# Reading an antibody interface with a Weissella capsid protein

Our target was a capsid protein from Weissella: MDLLNQLAKKVNQLDLSEPLTKSNINADYKFGIYTLPGSKIVEEDMAGNQEKLIPIEIAYRSNDYTKATNMLTQVSDMLNNLSQLDTDESYSFNRLDIEPQPYATGLMINDEGVFLLDFSVTITTKKERVYD

The starting antibody Fv, numbered sequentially along each chain, was: VH: QVQLVQSGAEVKKPGSSVKVSCKASGGSFSRNMYHWVRQAPGQGLEWMGGILLMYDTLDYNQRFKGRVTITADESTSTAYMELSSLRSEDTAVYYCARGDEENRVLGTPAYWGQGTLVTVSS VL: DIVMTQTPLSLSVTPGQPASISCRSSQSLLFGDVLTPLHWYLQKPGQSPQLLIYFASNRASGVPDRFSGSGSGTDFTLKISRVEAEDVGVYYCMQTWQIPDTFGQGTKLEIK

Backbone model:
Amino acid sequence: MDLLNQLAKKVNQLDLSEPLTKSNINADYKFGIYTLPGSKIVEEDMAGNQEKLIPIEIAYRSNDYTKATNMLTQVSDMLNNLSQLDTDESYSFNRLDIEPQPYATGLMINDEGVFLLDFSVTITTKKERVYD
Amino acid sequence: QVQLVQSGAEVKKPGSSVKVSCKASGGSFSRNMYHWVRQAPGQGLEWMGGILLMYDTLDYNQRFKGRVTITADESTSTAYMELSSLRSEDTAVYYCARGDEENRVLGTPAYWGQGTLVTVSS
Amino acid sequence: DIVMTQTPLSLSVTPGQPASISCRSSQSLLFGDVLTPLHWYLQKPGQSPQLLIYFASNRASGVPDRFSGSGSGTDFTLKISRVEAEDVGVYYCMQTWQIPDTFGQGTKLEIK
Repeated sequence: MDLLNQLAKKVNQLDLSEPLTKSNINADYKFGIYTLPGSKIVEEDMAGNQEKLIPIEIAYRSNDYTKATNMLTQVSDMLNNLSQLDTDESYSFNRLDIEPQPYATGLMINDEGVFLLDFSVTITTKKERVYD
Repeated sequence: QVQLVQSGAEVKKPGSSVKVSCKASGGSFSRNMYHWVRQAPGQGLEWMGGILLMYDTLDYNQRFKGRVTITADESTSTAYMELSSLRSEDTAVYYCARGDEENRVLGTPAYWGQGTLVTVSS
Repeated sequence: DIVMTQTPLSLSVTPGQPASISCRSSQSLLFGDVLTPLHWYLQKPGQSPQLLIYFASNRASGVPDRFSGSGSGTDFTLKISRVEAEDVGVYYCMQTWQIPDTFGQGTKLEIK
């Protein structure tokens, strides 16, 4: 499932000052996308198709509050308007929901603040059945 | 409901080591920073260090100069602090404390354990 | 290290009267124009510390509205609008702006 890779591709099309990678942030990585705990099945049909909610976080480390919040707001605006997403065909993209706005956490890594953008993506996967 | 339960009181000889555990329940273990803070009898609070697994963060107060080792075990939701080369002045109550992801304060000591008394005497 | 200096170190208050505790940092705690990683704790006798105020002015969950925090830069204040008997203990300010995190010396509040 290439969900995070496809989301990162969309974000990087914004031509921001930092490339987004599929990684947690730390001393080496400033701008990352990853899943959060709490994925759940929200619906399942009679054919075994499952609708899943996947919580996702984008993190940015910066000592420039205005730059960080402006950058993550651009990401949030693009994601909020996202209607379609290419896939590797292991799933289909249903929707993306952004409730919280970008926020500063108060965490410091290498004397830089950590800024977060949290959202969820709902996808549909097929439950495989064993046939004769 | 966040709860931090620490290991029991210990009596140690000078030169030995102590390892204090802090078992967490409620919320995500890896997403919050776990702090270690000590309080000598009749004294104030002293920050020793902290660990946050999700962001690969491990910070130490240089005052302890490598005598402190902080670790965490995600599979058991338990943070640990080990203090080596114990001296009589290390007699203190040792607290663990955790961030509060629901209020978006991942790095602030928000929830505290009950404390672990470590007594160093000959 | 950032030194946190509290005044007064001891405070005796008649129930129902206001109290004010100051905390001064040796350098600015302001990140950007907004974030101030300065926190206040109460340690009641025989208990673990409890968070009262985070980021200078936000009350932690369950903390009565008679507690308020204010300040920016280097000068911070915790106010109790009407002191109650349950407010007895030692109050600490803490900064999480730079490693190592540091606490003030504490302010002991007693009922007169």

Every structure and every effect on binding here was computed, and none was measured in an experiment.

## The VH loops and VL CDR-L3

The first mutant, VH M54Y + VH R104N + VL F31S + VL W97L, was predicted to bind far worse than the start. VL F31 had nestled among target N63, Y65, G113 and F115, and VL W97 against target M108. VH M54 had met target N24, L36 and P37, while VH R104 lay on target Y103. Shrinking three large side chains plausibly cost packing, but the mutant could not be placed reliably. The start remained the incumbent, our best design so far.

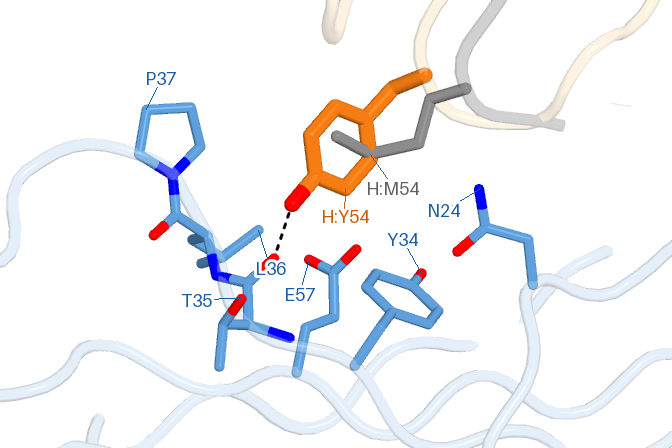
VH M54Y near target N24, Y34, L36 and P37, with the old side chain gray, the new one orange and the target's residues blue. In every panel, a dashed line is a polar contact in that particular model; only those that persist from model to model count as bonds in the text.

Next came VH R31T + VH M54E + VH Y55N, which also ranked far worse. VH R31 had formed salt bridges with target E57 and D118. VH Y55 had rested on target I25 and L107 while hydrogen bonding to Y34 and E57. Removing a positive charge and adding a negative one near these acids probably hurt, as might losing the ring, although no trustworthy pose emerged to show it.

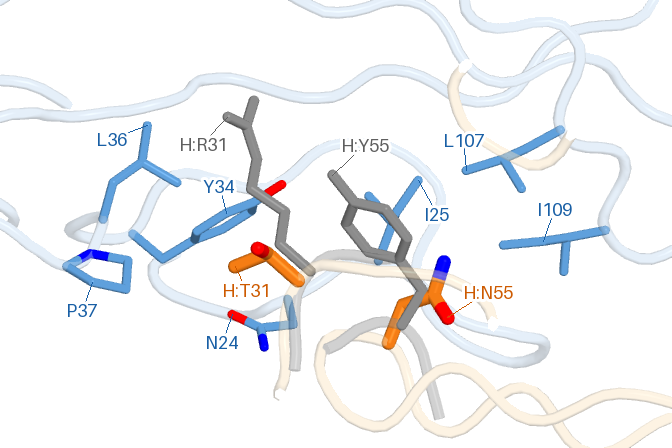
VH Y55N + VH R31T, laid onto the earlier design's pose, near target I25, Y34, L36 and L107.

With VH V105N + VL V34G + VL W97R, predicted binding was better, and this became the incumbent. VL positions 34 and 97 gave up close packing on target Y65 and M108, respectively, and VH position 105 still only grazed target T105. Their neighbors gained, however: VL F31 reached target M108, and VL L35 reached target A104. Perhaps the changes together let CDR-L1 settle more snugly.

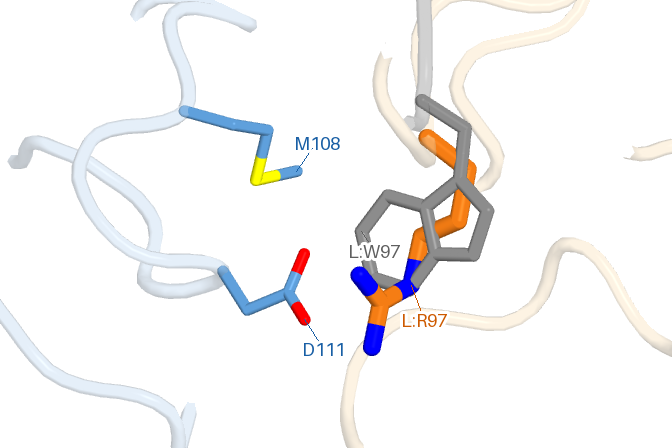
VL W97R beside target M108 and D111.

## CDR-H1 and CDR-L1

VH S28T + VH R31S + VL G34L + VL R97H ranked far worse than that incumbent and gave no dependable pose. Three of the replaced residues had only skimmed the target. VH R31, though, had paired with target E57 and D118, leaned on L36 and hydrogen bonded to Y103. Serine has neither arginine's reach nor its charge, making that change the leading suspect.

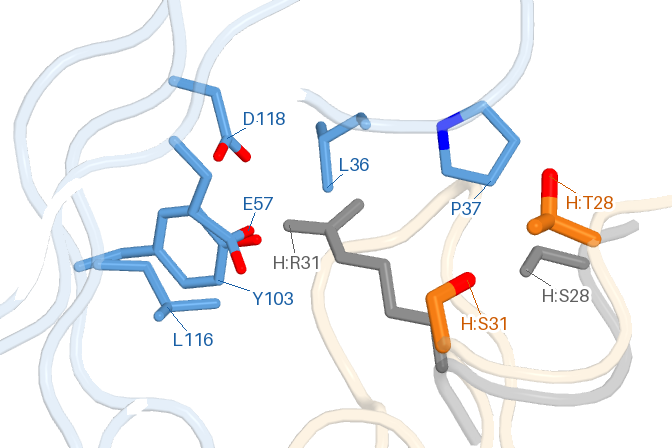
VH R31S + VH S28T with target L36, P37, E57, Y103 and D118.

The mutant VH R31S + VL D33I + VL G34P was likewise predicted to bind far worse, and its placement was uncertain. Besides losing the arginine, it removed the VL D33 carboxylate, at a position that had hydrogen bonded to target T66, and swapped flexible glycine for rigid proline. Suspicion of VH R31S grew, but either companion could have contributed.

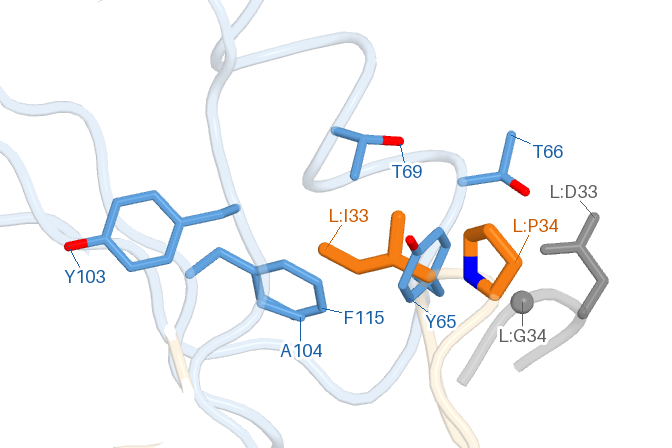
VL D33I + VL G34P, laid onto the earlier design's pose, near target Y65 and T66.

## Along the target loop from Y103 to D111

VL F55Q + VL Q98K ranked better, and both changes were carried forward. The VL F55 ring had lain against target G106, which glutamine only brushed. VL K98 came just within reach of target D111, where its predecessor had made no lasting contact. Elsewhere, VH M54 traded target L36 for Y34. Attraction between lysine and aspartate may have helped, but such faint contacts explained little.

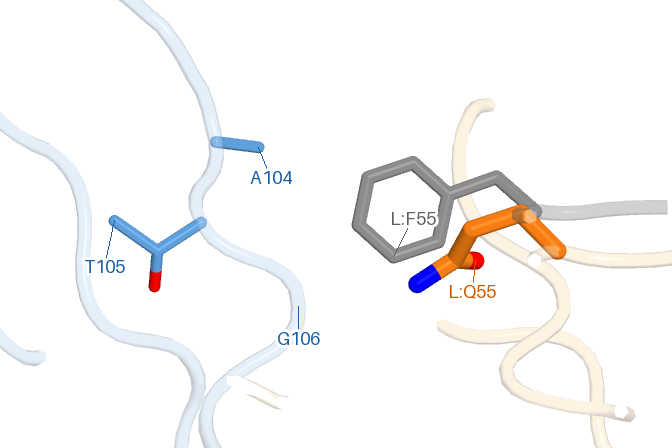
VL F55Q beside target A104, T105 and G106.

Then VH M33Y + VH L106Q + VL L35F + VL R97L was predicted to bind better and took over as the incumbent. VH Y33 pressed on target L107, which methionine had scarcely reached. VH Q106 kept the backbone hydrogen bond to target T105, added a hydrogen bond to Y103 and packed against L107. Glutamine can do such double duty because it carries a polar amide on a nonpolar stem.

VL F35 stayed on target Y65 and exchanged A104 for G106. There were losses too: VL L97 could not keep the salt bridge that arginine had by then formed with target D111, and VH Y55 left target L107. The gains apparently outweighed them, though no single change could be credited.

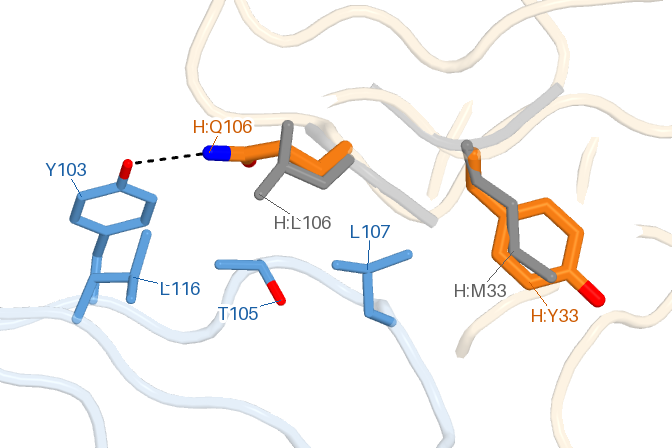
VH L106Q + VH M33Y with target Y103, T105 and L107.

VH Q106L + VL D101P ranked worse and was set aside. Leucine preserved the backbone bond to target T105 but lost the hydrogen bond to Y103 and the contact with L107. Renewed packing of VH R31 on target L36 and VH Y55 on target L107 did not make up the difference. This supported glutamine at VH 106, with a caveat: VL P101 had no stable target contact but might have altered its own loop.

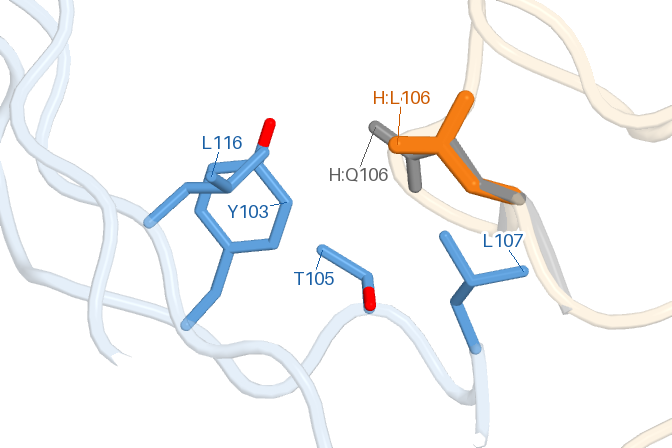
VH Q106L with target Y103, T105 and L107.

## CDR-H2 and the VL contacts at Y65 and M108

For VH Y55L + VH T57R + VL G32A, predicted binding was far worse. VH L55 still met target I25, but exchanged I109 for V114 and lost the hydrogen bond to Y34. VH R57 lay on target I109, as threonine had. VL A32 gained packing on target Y65, while VL F31 lost it and picked up target E112. The missing tyrosine hydroxyl and crowding by the added methyl were both plausible causes.

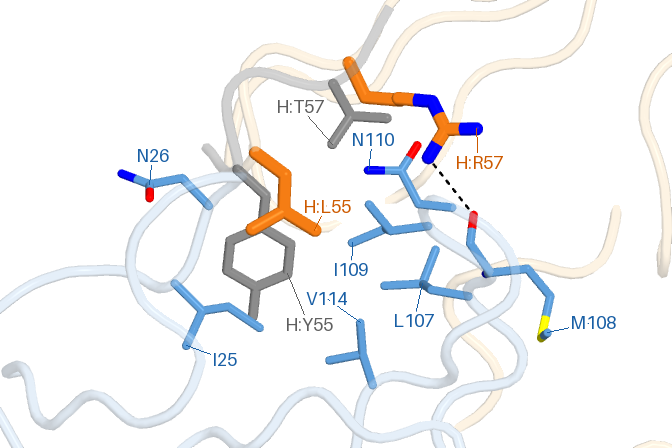
VH Y55L + VH T57R near target I25, I109 and V114.

VH Q106M + VL F31S ranked far worse too. Serine held none of the VL F31 contacts with target N63, Y65, M108, G113 and F115, and methionine lost the hydrogen bonds of VH Q106. The whole pose moved, separating VH G107 from the backbone of target T105 and VL F35 from target Y65 and G106. The phenylalanine looked like an anchor, although the paired change prevented a clean test.

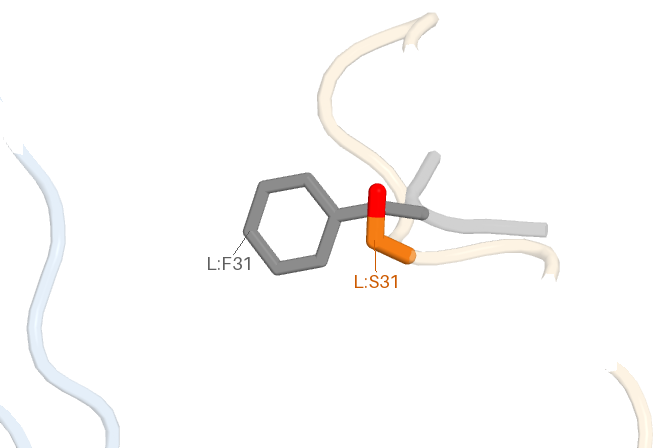
VL F31S, with the old binder laid onto the new pose and no target residue near enough to draw.

The combination VH M54L + VH G107R + VL D33S + VL L97K was predicted to bind far worse. VH R107 lay against target G106 and L107, but both it and VH Q106 lacked the incumbent's backbone hydrogen bonds to target T105. Glycine, having no side chain, may have been what let those backbones approach. VH L54 swapped packing on target N24 and Y34 for a backbone bond to N24, while the VL changes involved only marginal contacts.

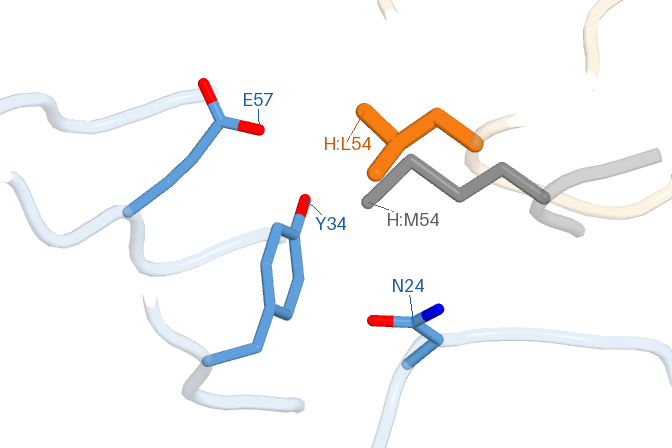
VH M54L with target N24, Y34 and E57.

VH L52E + VL D33E ranked far worse than the incumbent. The VL change kept its charge and its light touch on target Y65 and T66. VH E52, however, largely lost leucine's contact with target L107. Putting a carboxylate beside that hydrophobic side chain was the likelier problem, even though VH Y55 regained contacts with target E57 and L107.

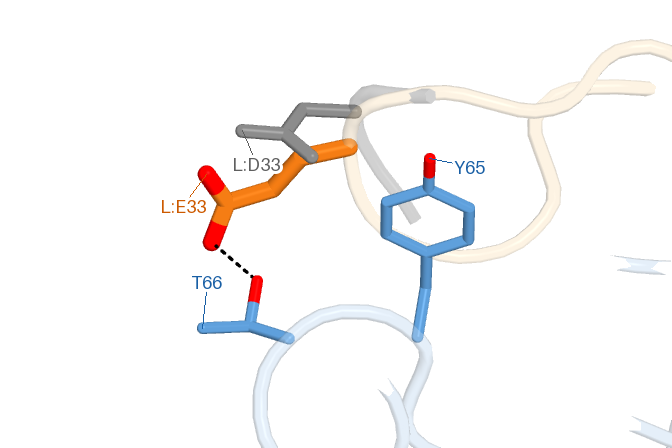
VL D33E beside target Y65 and T66.

With VH Y33H + VL F31W + VL F35M, the design was again predicted to bind far worse. VH H33 still sat on target L107, and VL W31 kept all of phenylalanine's neighbors. VL M35 retained target Y65 but lost G106, while VL D33 gained a hydrogen bond to target T66. Ring size and shape may have mattered, but the contacts alone did not account for so large a drop.

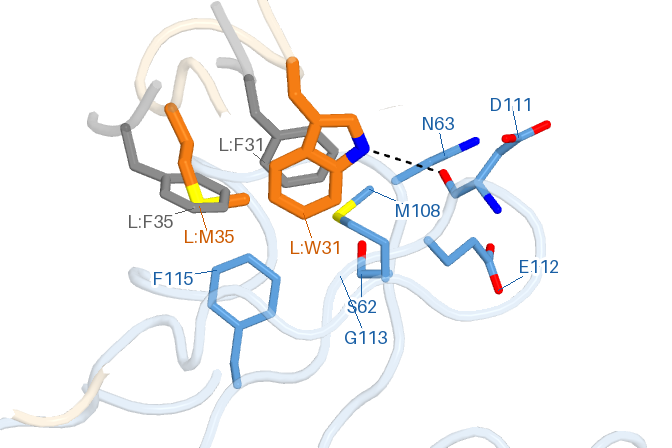
VL F31W + VL F35M near target N63, M108, G113 and F115.

VH M54L + VL T96G ranked far worse as well. VL position 96 only grazed target M108 before and after. Branched leucine at VH 54 made glancing contact with target N24 and Y34, where the longer, more flexible methionine had fitted closely. That loss offered one explanation, and a CDR-L3 loosened by glycine offered another.

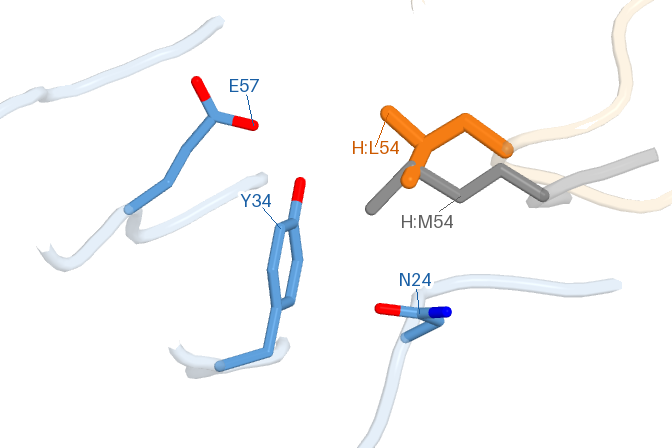
VH M54L beside target N24, Y34 and E57.

## The interface as a whole

The best design carried VH M33Y + VH V105N + VH L106Q + VL V34G + VL L35F + VL F55Q + VL W97L + VL Q98K. It had a confidently modeled interface and was predicted to bind far better than the start.

Its sequence was: VH: QVQLVQSGAEVKKPGSSVKVSCKASGGSFSRNYYHWVRQAPGQGLEWMGGILLMYDTLDYNQRFKGRVTITADESTSTAYMELSSLRSEDTAVYYCARGDEENRNQGTPAYWGQGTLVTVSS VL: DIVMTQTPLSLSVTPGQPASISCRSSQSLLFGDGFTPLHWYLQKPGQSPQLLIYQASNRASGVPDRFSGSGSGTDFTLKISRVEAEDVGVYYCMQTLKIPDTFGQGTKLEIK

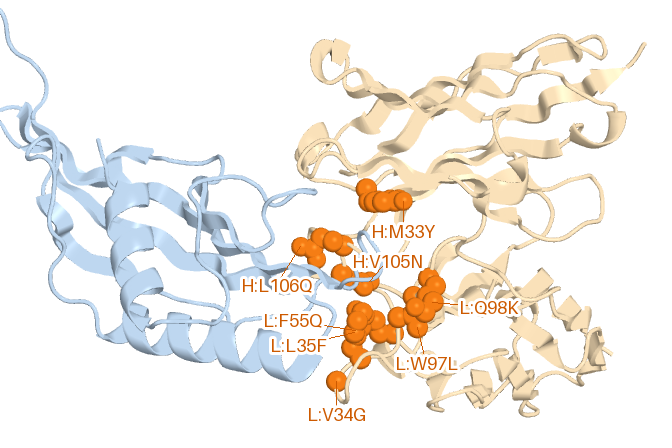
The final complex, with the target pale blue, the binder pale orange and side chains that differ from the start as orange spheres.

So what did this target want? Because changes always came in groups, each positional preference remained an inference. Along target Y103 to L107, the predictions favored backbone pairing through VH Q106 and VH G107, glutamine's extra hydrogen bond, and tyrosine and leucine at VH 33 and 52 against target L107. The long VH R104 side chain also lay on target Y103. Around target Y65, they favored phenylalanines at VL 31 and 35. Near target Y34 and E57, they favored positively charged VH R31, flexible VH M54, and the ring and hydroxyl of VH Y55.

The predictions argued against small side chains at VH 31 or VL 31, acids at VH 52 or 54, and bulk at VH 107. Nor did they reward size for its own sake: the best design had shed large rings at VL 55 and 97, and the mutant with a larger ring at VL 31 ranked far worse.